The starting design is a 126-residue nanobody that sits against a nuclear transport factor 2 family protein from an Omnitrophica bacterium, mainly through its CDR3 loop. All structures and binding outcomes described here are computed rather than measured, and residues are numbered sequentially along each chain, without an antibody numbering scheme.

Target sequence: MSSNISVVSFFKELNKDSMHLVDEFYDRNVLFRDPLVEIRGREGLRAYYDRLYRNVKEIDFDITYVIQENNNTALAWKMMLRADNFNGNKPLTVDGSSVIKFGGTEGKAVYHRDYFDLGEFVYEGIPVLGRLVRFVKGKMAQHHGAA

Starting nanobody sequence: QVQLVESGGGSVQAGGSLRLSCAASGNSLSRYDVGWFRQAPGKEREGVAALITREGITYYADSVKGRFTVSLDNAKNTVYLQMNSLKPEDTALYYCAADSLLVLLLNRGEDAYAYWGQGTQVTVSA

Co-folded model of the target and the binder:
Amino acid sequence: MSSNISVVSFFKELNKDSMHLVDEFYDRNVLFRDPLVEIRGREGLRAYYDRLYRNVKEIDFDITYVIQENNNTALAWKMMLRADNFNGNKPLTVDGSSVIKFGGTEGKAVYHRDYFDLGEFVYEGIPVLGRLVRFVKGKMAQHHGAA
Amino acid sequence: QVQLVESGGGSVQAGGSLRLSCAASGNSLSRYDVGWFRQAPGKEREGVAALITREGITYYADSVKGRFTVSLDNAKNTVYLQMNSLKPEDTALYYCAADSLLVLLLNRGEDAYAYWGQGTQVTVSA
């Protein structure tokens, strides 16, 4: 169980200006996973969230249901995200779920895993390859297979 | 949280080849996307090649296309840049950089990469 902030509140309140909530929600030794990374430790996780949220202008989680048993929480959500120079500056909605386990001496999150389809980020008009080429500054040839 | 170390730089005559290595520790490169950058004296750092590791998708700057090839060796946790048909204008300090695809999608430019090597010098003589 959370000692400071509920799971639902954490998901709905976290943004680039509220990163102190990471210290309130997670154990120092948390293990975090998403489809792309595995991070050990709260400090590294906060740094990751700082980078993710840096250019996010709007983010909202619609928590569709929550299942809790003992120290385990599973939740389903729909995330709306808008960031500059991403998806034509239009909102993108991504469905996902999370498993969070609480424990340790303070009852904070010791495990957090997000599940979502990375393809939903790229196929709705956001060319992963185009944005990467632009960031590396060059006339890099597109080499990915056609959609 | 990954540490990157480049190696394989050196001096070579035009037309020659070199293979650069970007060895990672602290985390698996299979969880990151890797870019190769270079900076010639008095010039801005520029992107050379990139690898989207999970998709196996590669990109190259027009100036190096057909001459450079990027690859990943998961067992050695190392990304390689094979540089063939080298030209004097390829002379630069070469860097590898990494971050997750999601961070790269939501950020811009070389500032989107949090993890950088210290660079390895490549010098191509006429």

A greasy stretch of CDR3, comprising L101, L102, V103, L105 and L106, lies against the target's L36, Y48, L52, L81, F86, L118 and F121. Beside it, binder D99 forms a salt bridge with target R51, and binder N107 hydrogen-bonds to target N55 and the backbone of R51. CDR1, CDR2 and a framework salt bridge from binder E44 to target K137 supply further contacts.

The first variant, G109Y/D111G, changes two CDR3 residues that only graze the target, G109 at F135 and D111 at R54. It is predicted to perform worse than the starting design. No reliable pose emerges. Removing one glycine and introducing another may alter the loop's preferred shape, though the two effects cannot be separated.

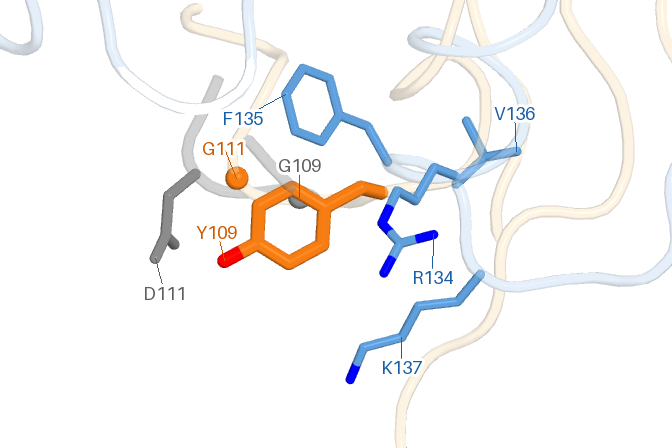
G109Y/D111G overlaid on the earlier pose near target R134 to K137, with old side chains in gray, new ones in orange and target residues in blue. Each close-up shows one of several predicted models, with close polar atoms joined by dashes; the discussion ignores those that don't recur across predictions.

I52N/R108P replaces a CDR2 isoleucine that brushes target L129 and a CDR3 arginine that rests on target N85. The pair strengthens predicted binding and becomes the best design so far. The pose shifts, with binder N52 making no persistent contact and P108 only skimming target N55, N85 and L132. These sparse contacts do not explain the gain, although proline may help by restricting the CDR3 backbone.

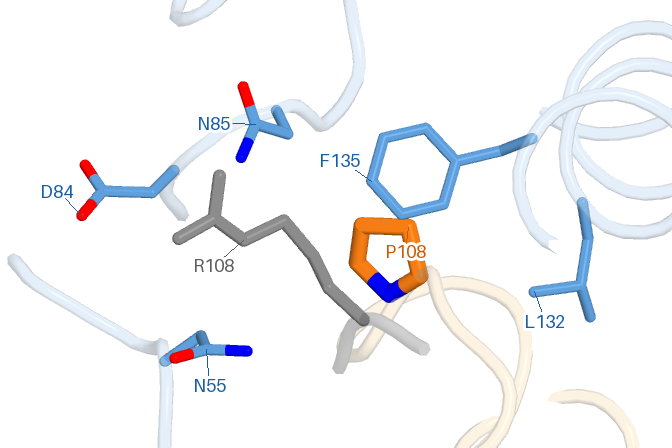
R108P with target N55, D84, N85, L132 and F135.

On this new background, R54G/L106M alters binder R54 in CDR2, which now lies against target L36 and L118, and binder L106, which meets target L52, L81 and F86. The computed verdict is worse, and the variant cannot be placed with confidence. Glycine gives up a whole side chain's packing, and methionine is more flexible than leucine, so either could loosen the fit.

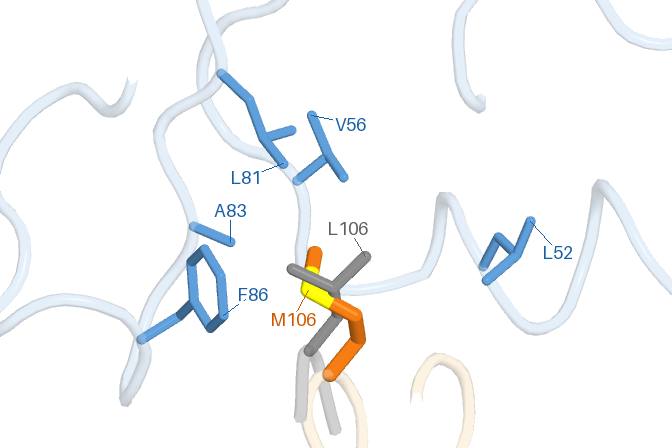
L106M with target L52, V56, L81, A83 and F86.

Y113P replaces a CDR3 tyrosine that makes only glancing contact with target L132. The variant shows far better predicted binding and is carried forward with I52N/R108P. The proline has no steady contact of its own, but the nanobody settles differently. Binder E44 gains a hydrogen bond to target N85, S100 gains one to target Y48, and E110 comes to rest on target N55. Meanwhile, binder Y59, L105 and L106 lose their packing on target L129, V128 and L52, respectively. The benefit therefore seems indirect, perhaps arising from a stiffer loop that presents its other residues more favorably.

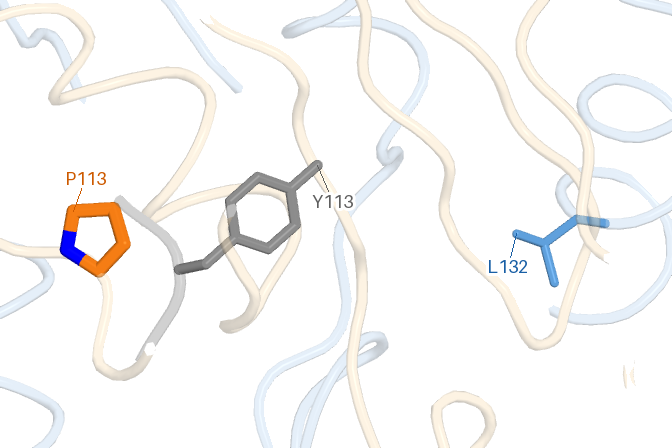
Y113P with target L132.

E55G/D99N changes binder E55, a CDR2 residue with no lasting target contact, and D99, the salt-bridge partner of target R51. The variant is predicted to perform far worse than the best design so far. It has no dependable pose. Asparagine keeps roughly the shape of aspartate but lacks its charge, making the lost ion pair a plausible cause, although the new glycine may contribute.

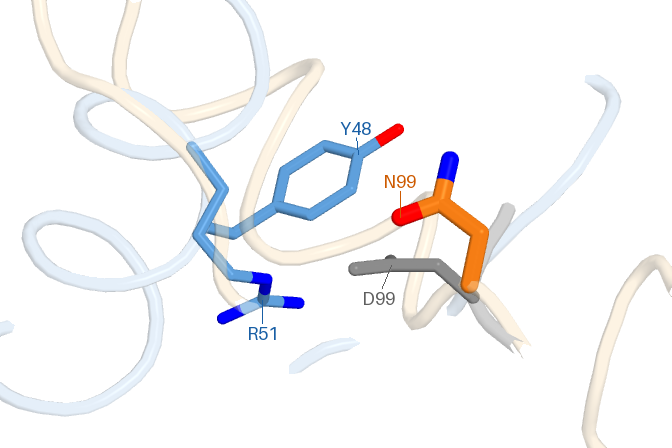
D99N overlaid on the earlier pose, with target Y48 and R51.

In V103L/N107Y, the original valine nestles against target Y48, R51 and L52, while the asparagine hydrogen-bonds to the backbone of target R51 and N55. Together the mutations greatly weaken predicted binding, leaving the pose uncertain. Both enlarge side chains that already sit close to the target, and tyrosine is unlikely to reproduce the short reach of asparagine's amide.

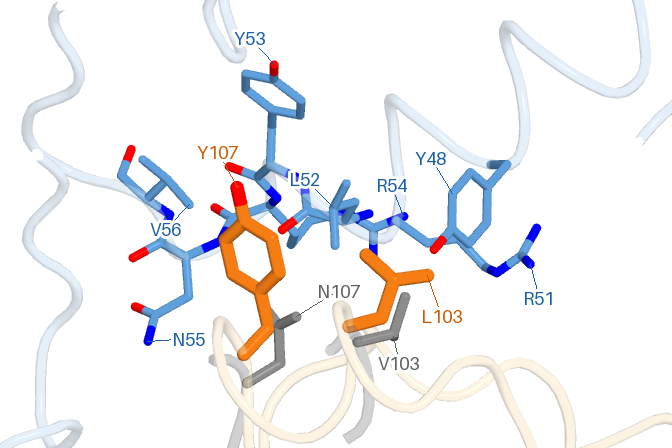
V103L/N107Y overlaid on the earlier pose, with target Y48 and R51 to V56.

N52L/A112N mutates binder N52, which in the current pose lightly touches target L36, and binder A112, which lies against target R51 and R54. The prediction is far worse. The new leucine only brushes target L36 and L118, and N112 holds no steady contact. The shifted pose also loses the contacts of binder E44 with N85, E110 with N55 and A114 with R51. Asparagine may be too large for the close approach that alanine allows, though the leucine could share responsibility.

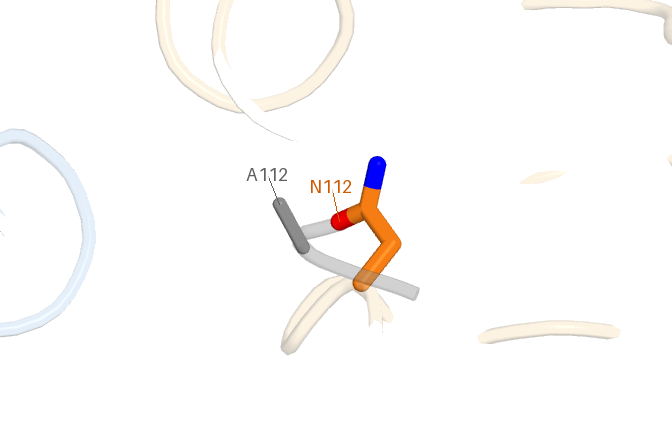
A112N with the old binder overlaid on the new pose, where no target residue is near enough to be drawn.

N107F changes only the binder asparagine that bonds to the backbone of target R51 and N55. The variant shows much poorer modelled binding and no well-defined pose. This single mutation establishes that the position matters to the prediction. A phenyl ring cannot make the amide's hydrogen bonds, and its bulk may also crowd the site.

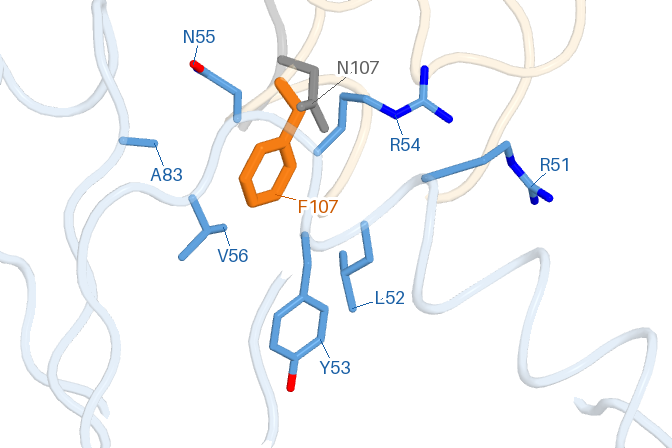
N107F overlaid on the earlier pose, with target R51 to V56 and A83.

I57F/N107G replaces the same asparagine along with I57 of CDR2, which packs against target L118. This variant is expected to perform far worse than the best design so far, and its placement is unresolved. Glycine adds no bulk, so a missing amide is the simplest explanation shared by all three replacements of N107. The larger ring at position 57 may carry its own cost.

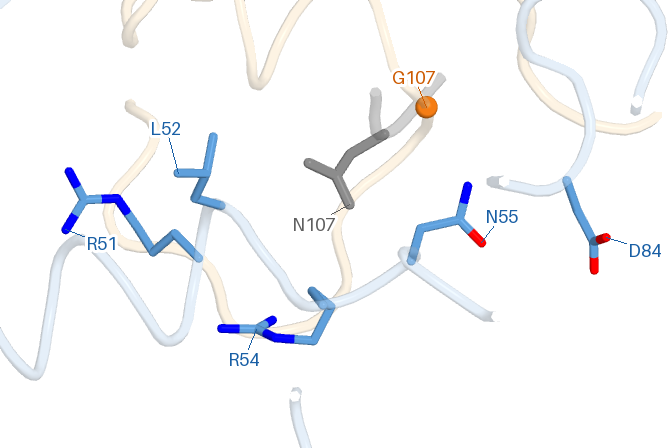
N107G overlaid on the earlier pose, with target R51, L52, R54, N55 and D84.

P108V exchanges the binder proline, now resting on target N85, for a nonpolar residue of similar size. The mutation sharply weakens predicted binding, and no convincing pose remains. Since valine could offer comparable packing, proline's value probably lies in its constraint on the backbone next to N107.

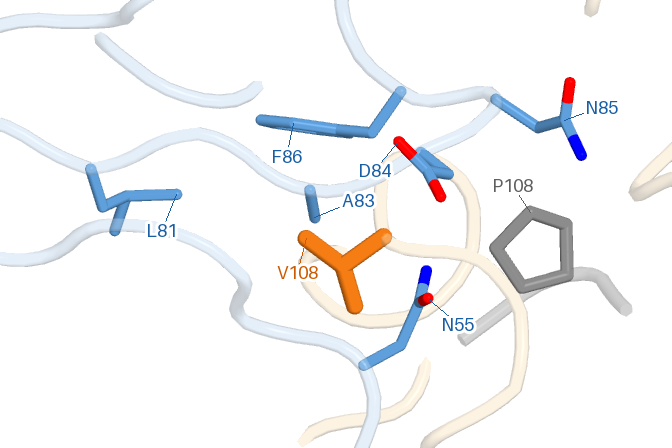
P108V overlaid on the earlier pose, with target N55, L81 and A83 to F86.

D99Y/A114D alters two binder residues that meet target R51, D99 through its salt bridge and A114 through packing. The computed result is far worse, with no trustworthy pose. An aspartate at position 114 does not make up for the one removed at 99, which suggests that the charge needs precise placement or that the larger side chains do not fit.

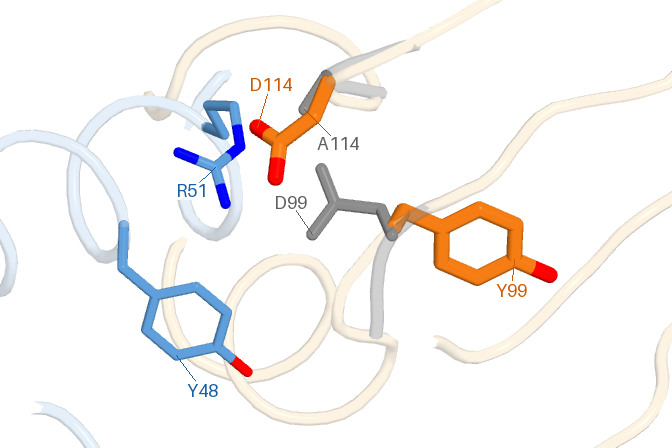
D99Y/A114D overlaid on the earlier pose, with target Y48 and R51.

L106F/P108G changes binder L106, which packs on target F86 and bonds through its backbone to target N55, and P108, which contacts target N85. The variant shows far poorer predicted binding. Yet F106 keeps the backbone bond and reaches target L52, L81, A83, F86 and F121, while binder L102 gains contact with target L52. G108 only grazes N85, and the shifted pose loses the bond from binder E44 to that residue. The broader hydrophobic contact may be outweighed by the loss of proline's rigidity, or the ring itself may displace the loop.

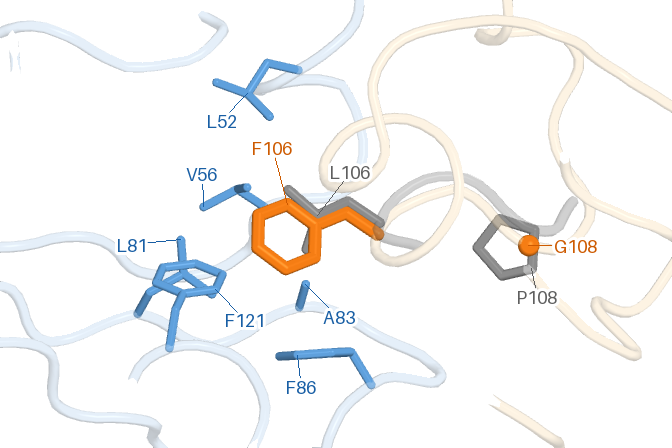
L106F/P108G with the old binder overlaid on the new pose, showing target L52, V56, L81, A83, F86 and F121.

D33T/I57V modifies D33 in CDR1, which just reaches target L36, and shortens I57, which lies on target L118. The variant is predicted to perform much worse than the best design so far. Neither new residue maintains a contact. Binder L102 picks up target L118 as the pose moves, but E44, E110 and A112 lose their contacts with target N85, N55 and R51, respectively. Isoleucine may be the right size to support this edge of the interface, although its role is not isolated.

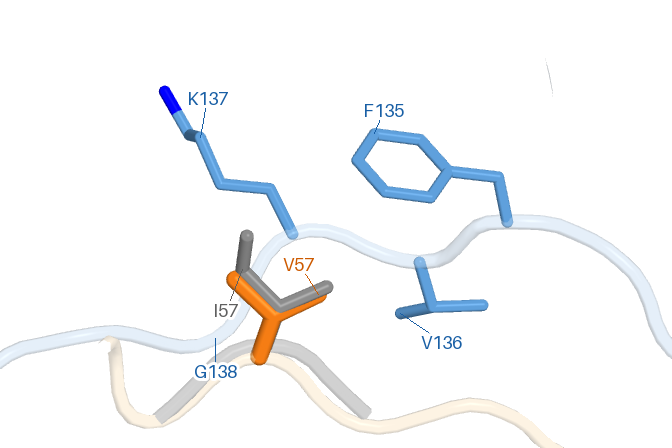
I57V with the old binder overlaid on the new pose, showing target F135 to G138.

D99P/L102P places prolines at the salt bridge to target R51 and at a leucine that contacts target L36, F116 and F121. The pair greatly weakens predicted binding and yields no credible pose. Unlike the prolines at 108 and 113, these replace side chains central to the interface, and they may also distort the backbone there.

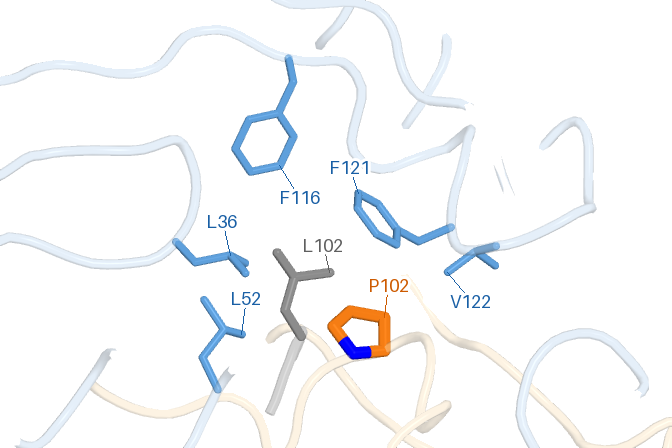
L102P overlaid on the earlier pose, with target L36, L52, F116, F121 and V122.

D33A/N52I trims binder D33 and restores the original isoleucine in place of N52, two residues that only skim target L36. The modelled outcome is far worse. A33 makes no steady contact, while I52 packs on target G125 and L129. In the altered pose, binder Q1 and N27 bond to the target backbone at R40 and E38, and binder R31 meets target L36. However, binder E44, S100 and L102 lose their contacts with target N85, L36 and F116, respectively. A hydrophobic residue at 52 may encourage a less favorable orientation, but the loss of D33 is an equally possible cause.

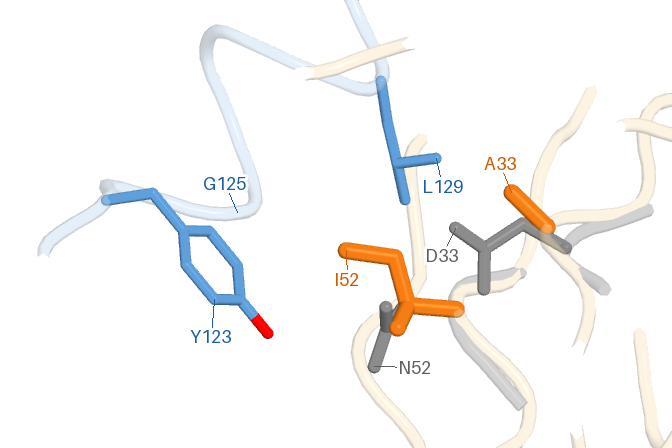
D33A/N52I with the old binder overlaid on the new pose, showing target Y123, G125 and L129.

L106I moves the branch point of the binder side chain that rests on target F86, at the residue whose backbone bonds to target N55. The variant shows much poorer predicted binding. Isoleucine keeps both interactions and adds target L81, but the pose shifts and binder E44 loses its bond to target N85. The local contacts do not account for so large a drop, and the loop may simply depend on leucine's exact shape.

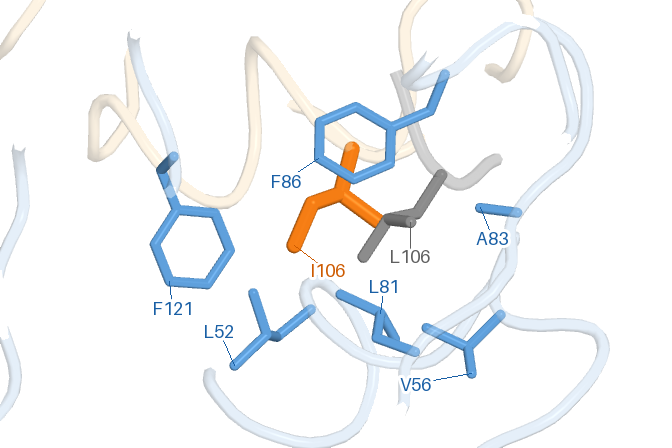
L106I with target L52, V56, L81, A83, F86 and F121.

T58K/L102H replaces a CDR2 threonine in slight contact with target V122 and the leucine that packs on target L36, F116 and F121. The variant is predicted to perform far worse than the best design so far, and no pose is well supported. Polar histidine probably suits this hydrophobic patch poorly, though the added lysine charge could also matter.

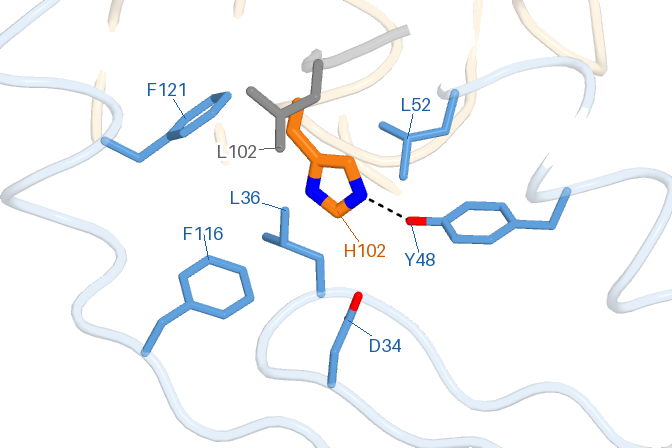
L102H with target D34, L36, Y48, L52, F116 and F121.

The best design overall is therefore I52N/R108P/Y113P, which has a confidently modelled interface and far better predicted binding than the starting nanobody.

Final nanobody sequence: QVQLVESGGGSVQAGGSLRLSCAASGNSLSRYDVGWFRQAPGKEREGVAALNTREGITYYADSVKGRFTVSLDNAKNTVYLQMNSLKPEDTALYYCAADSLLVLLLNPGEDAPAYWGQGTQVTVSA

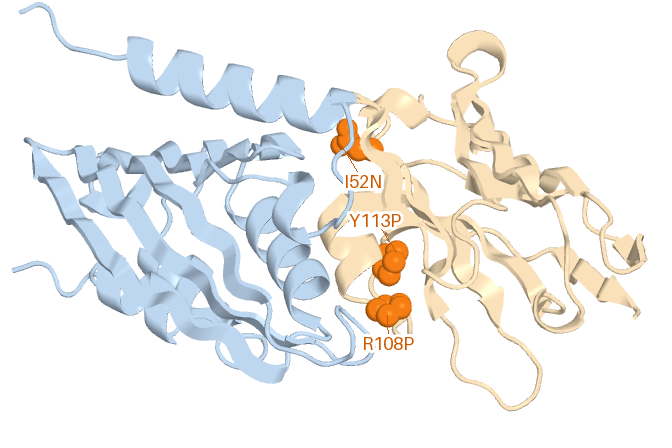
The final complex, with the target in pale blue, the binder in pale orange and the side chains that differ from the start as orange spheres.

For this target, the predictions favor a hydrophobic CDR3 surface held in place by a few polar anchors. Binder L101 and L102 cover target L36, with L102 extending to F116 and F121. V103 fits against target Y48, R51 and L52, and L105 and L106 rest on target F86. From CDR2, I57 and Y59 add packing on target L118 and V122. The favored anchors are an aspartate at 99 for target R51, an asparagine at 107 for the backbone of R51 and N55, and a serine at 100 for target Y48. The bond from binder E44 to target N85 also accompanies the best pose, though it may be a sign of that pose rather than its cause. Small alanines at 112 and 114 lie close to target R51, and prolines at 108 and 113 appear to shape the loop.

Single mutations give the firmest support to L106, N107, P108 and P113, while the other preferences rest on paired mutations or modelled contacts. The predictions argue against removing the polar anchors, relaxing the backbone at 108, putting proline or a polar residue at 102, and reshaping the leucine at 106. They also warn against adding hydrophobic contact for its own sake, since variants that touch more of the target locally can still fare much worse when the whole nanobody shifts.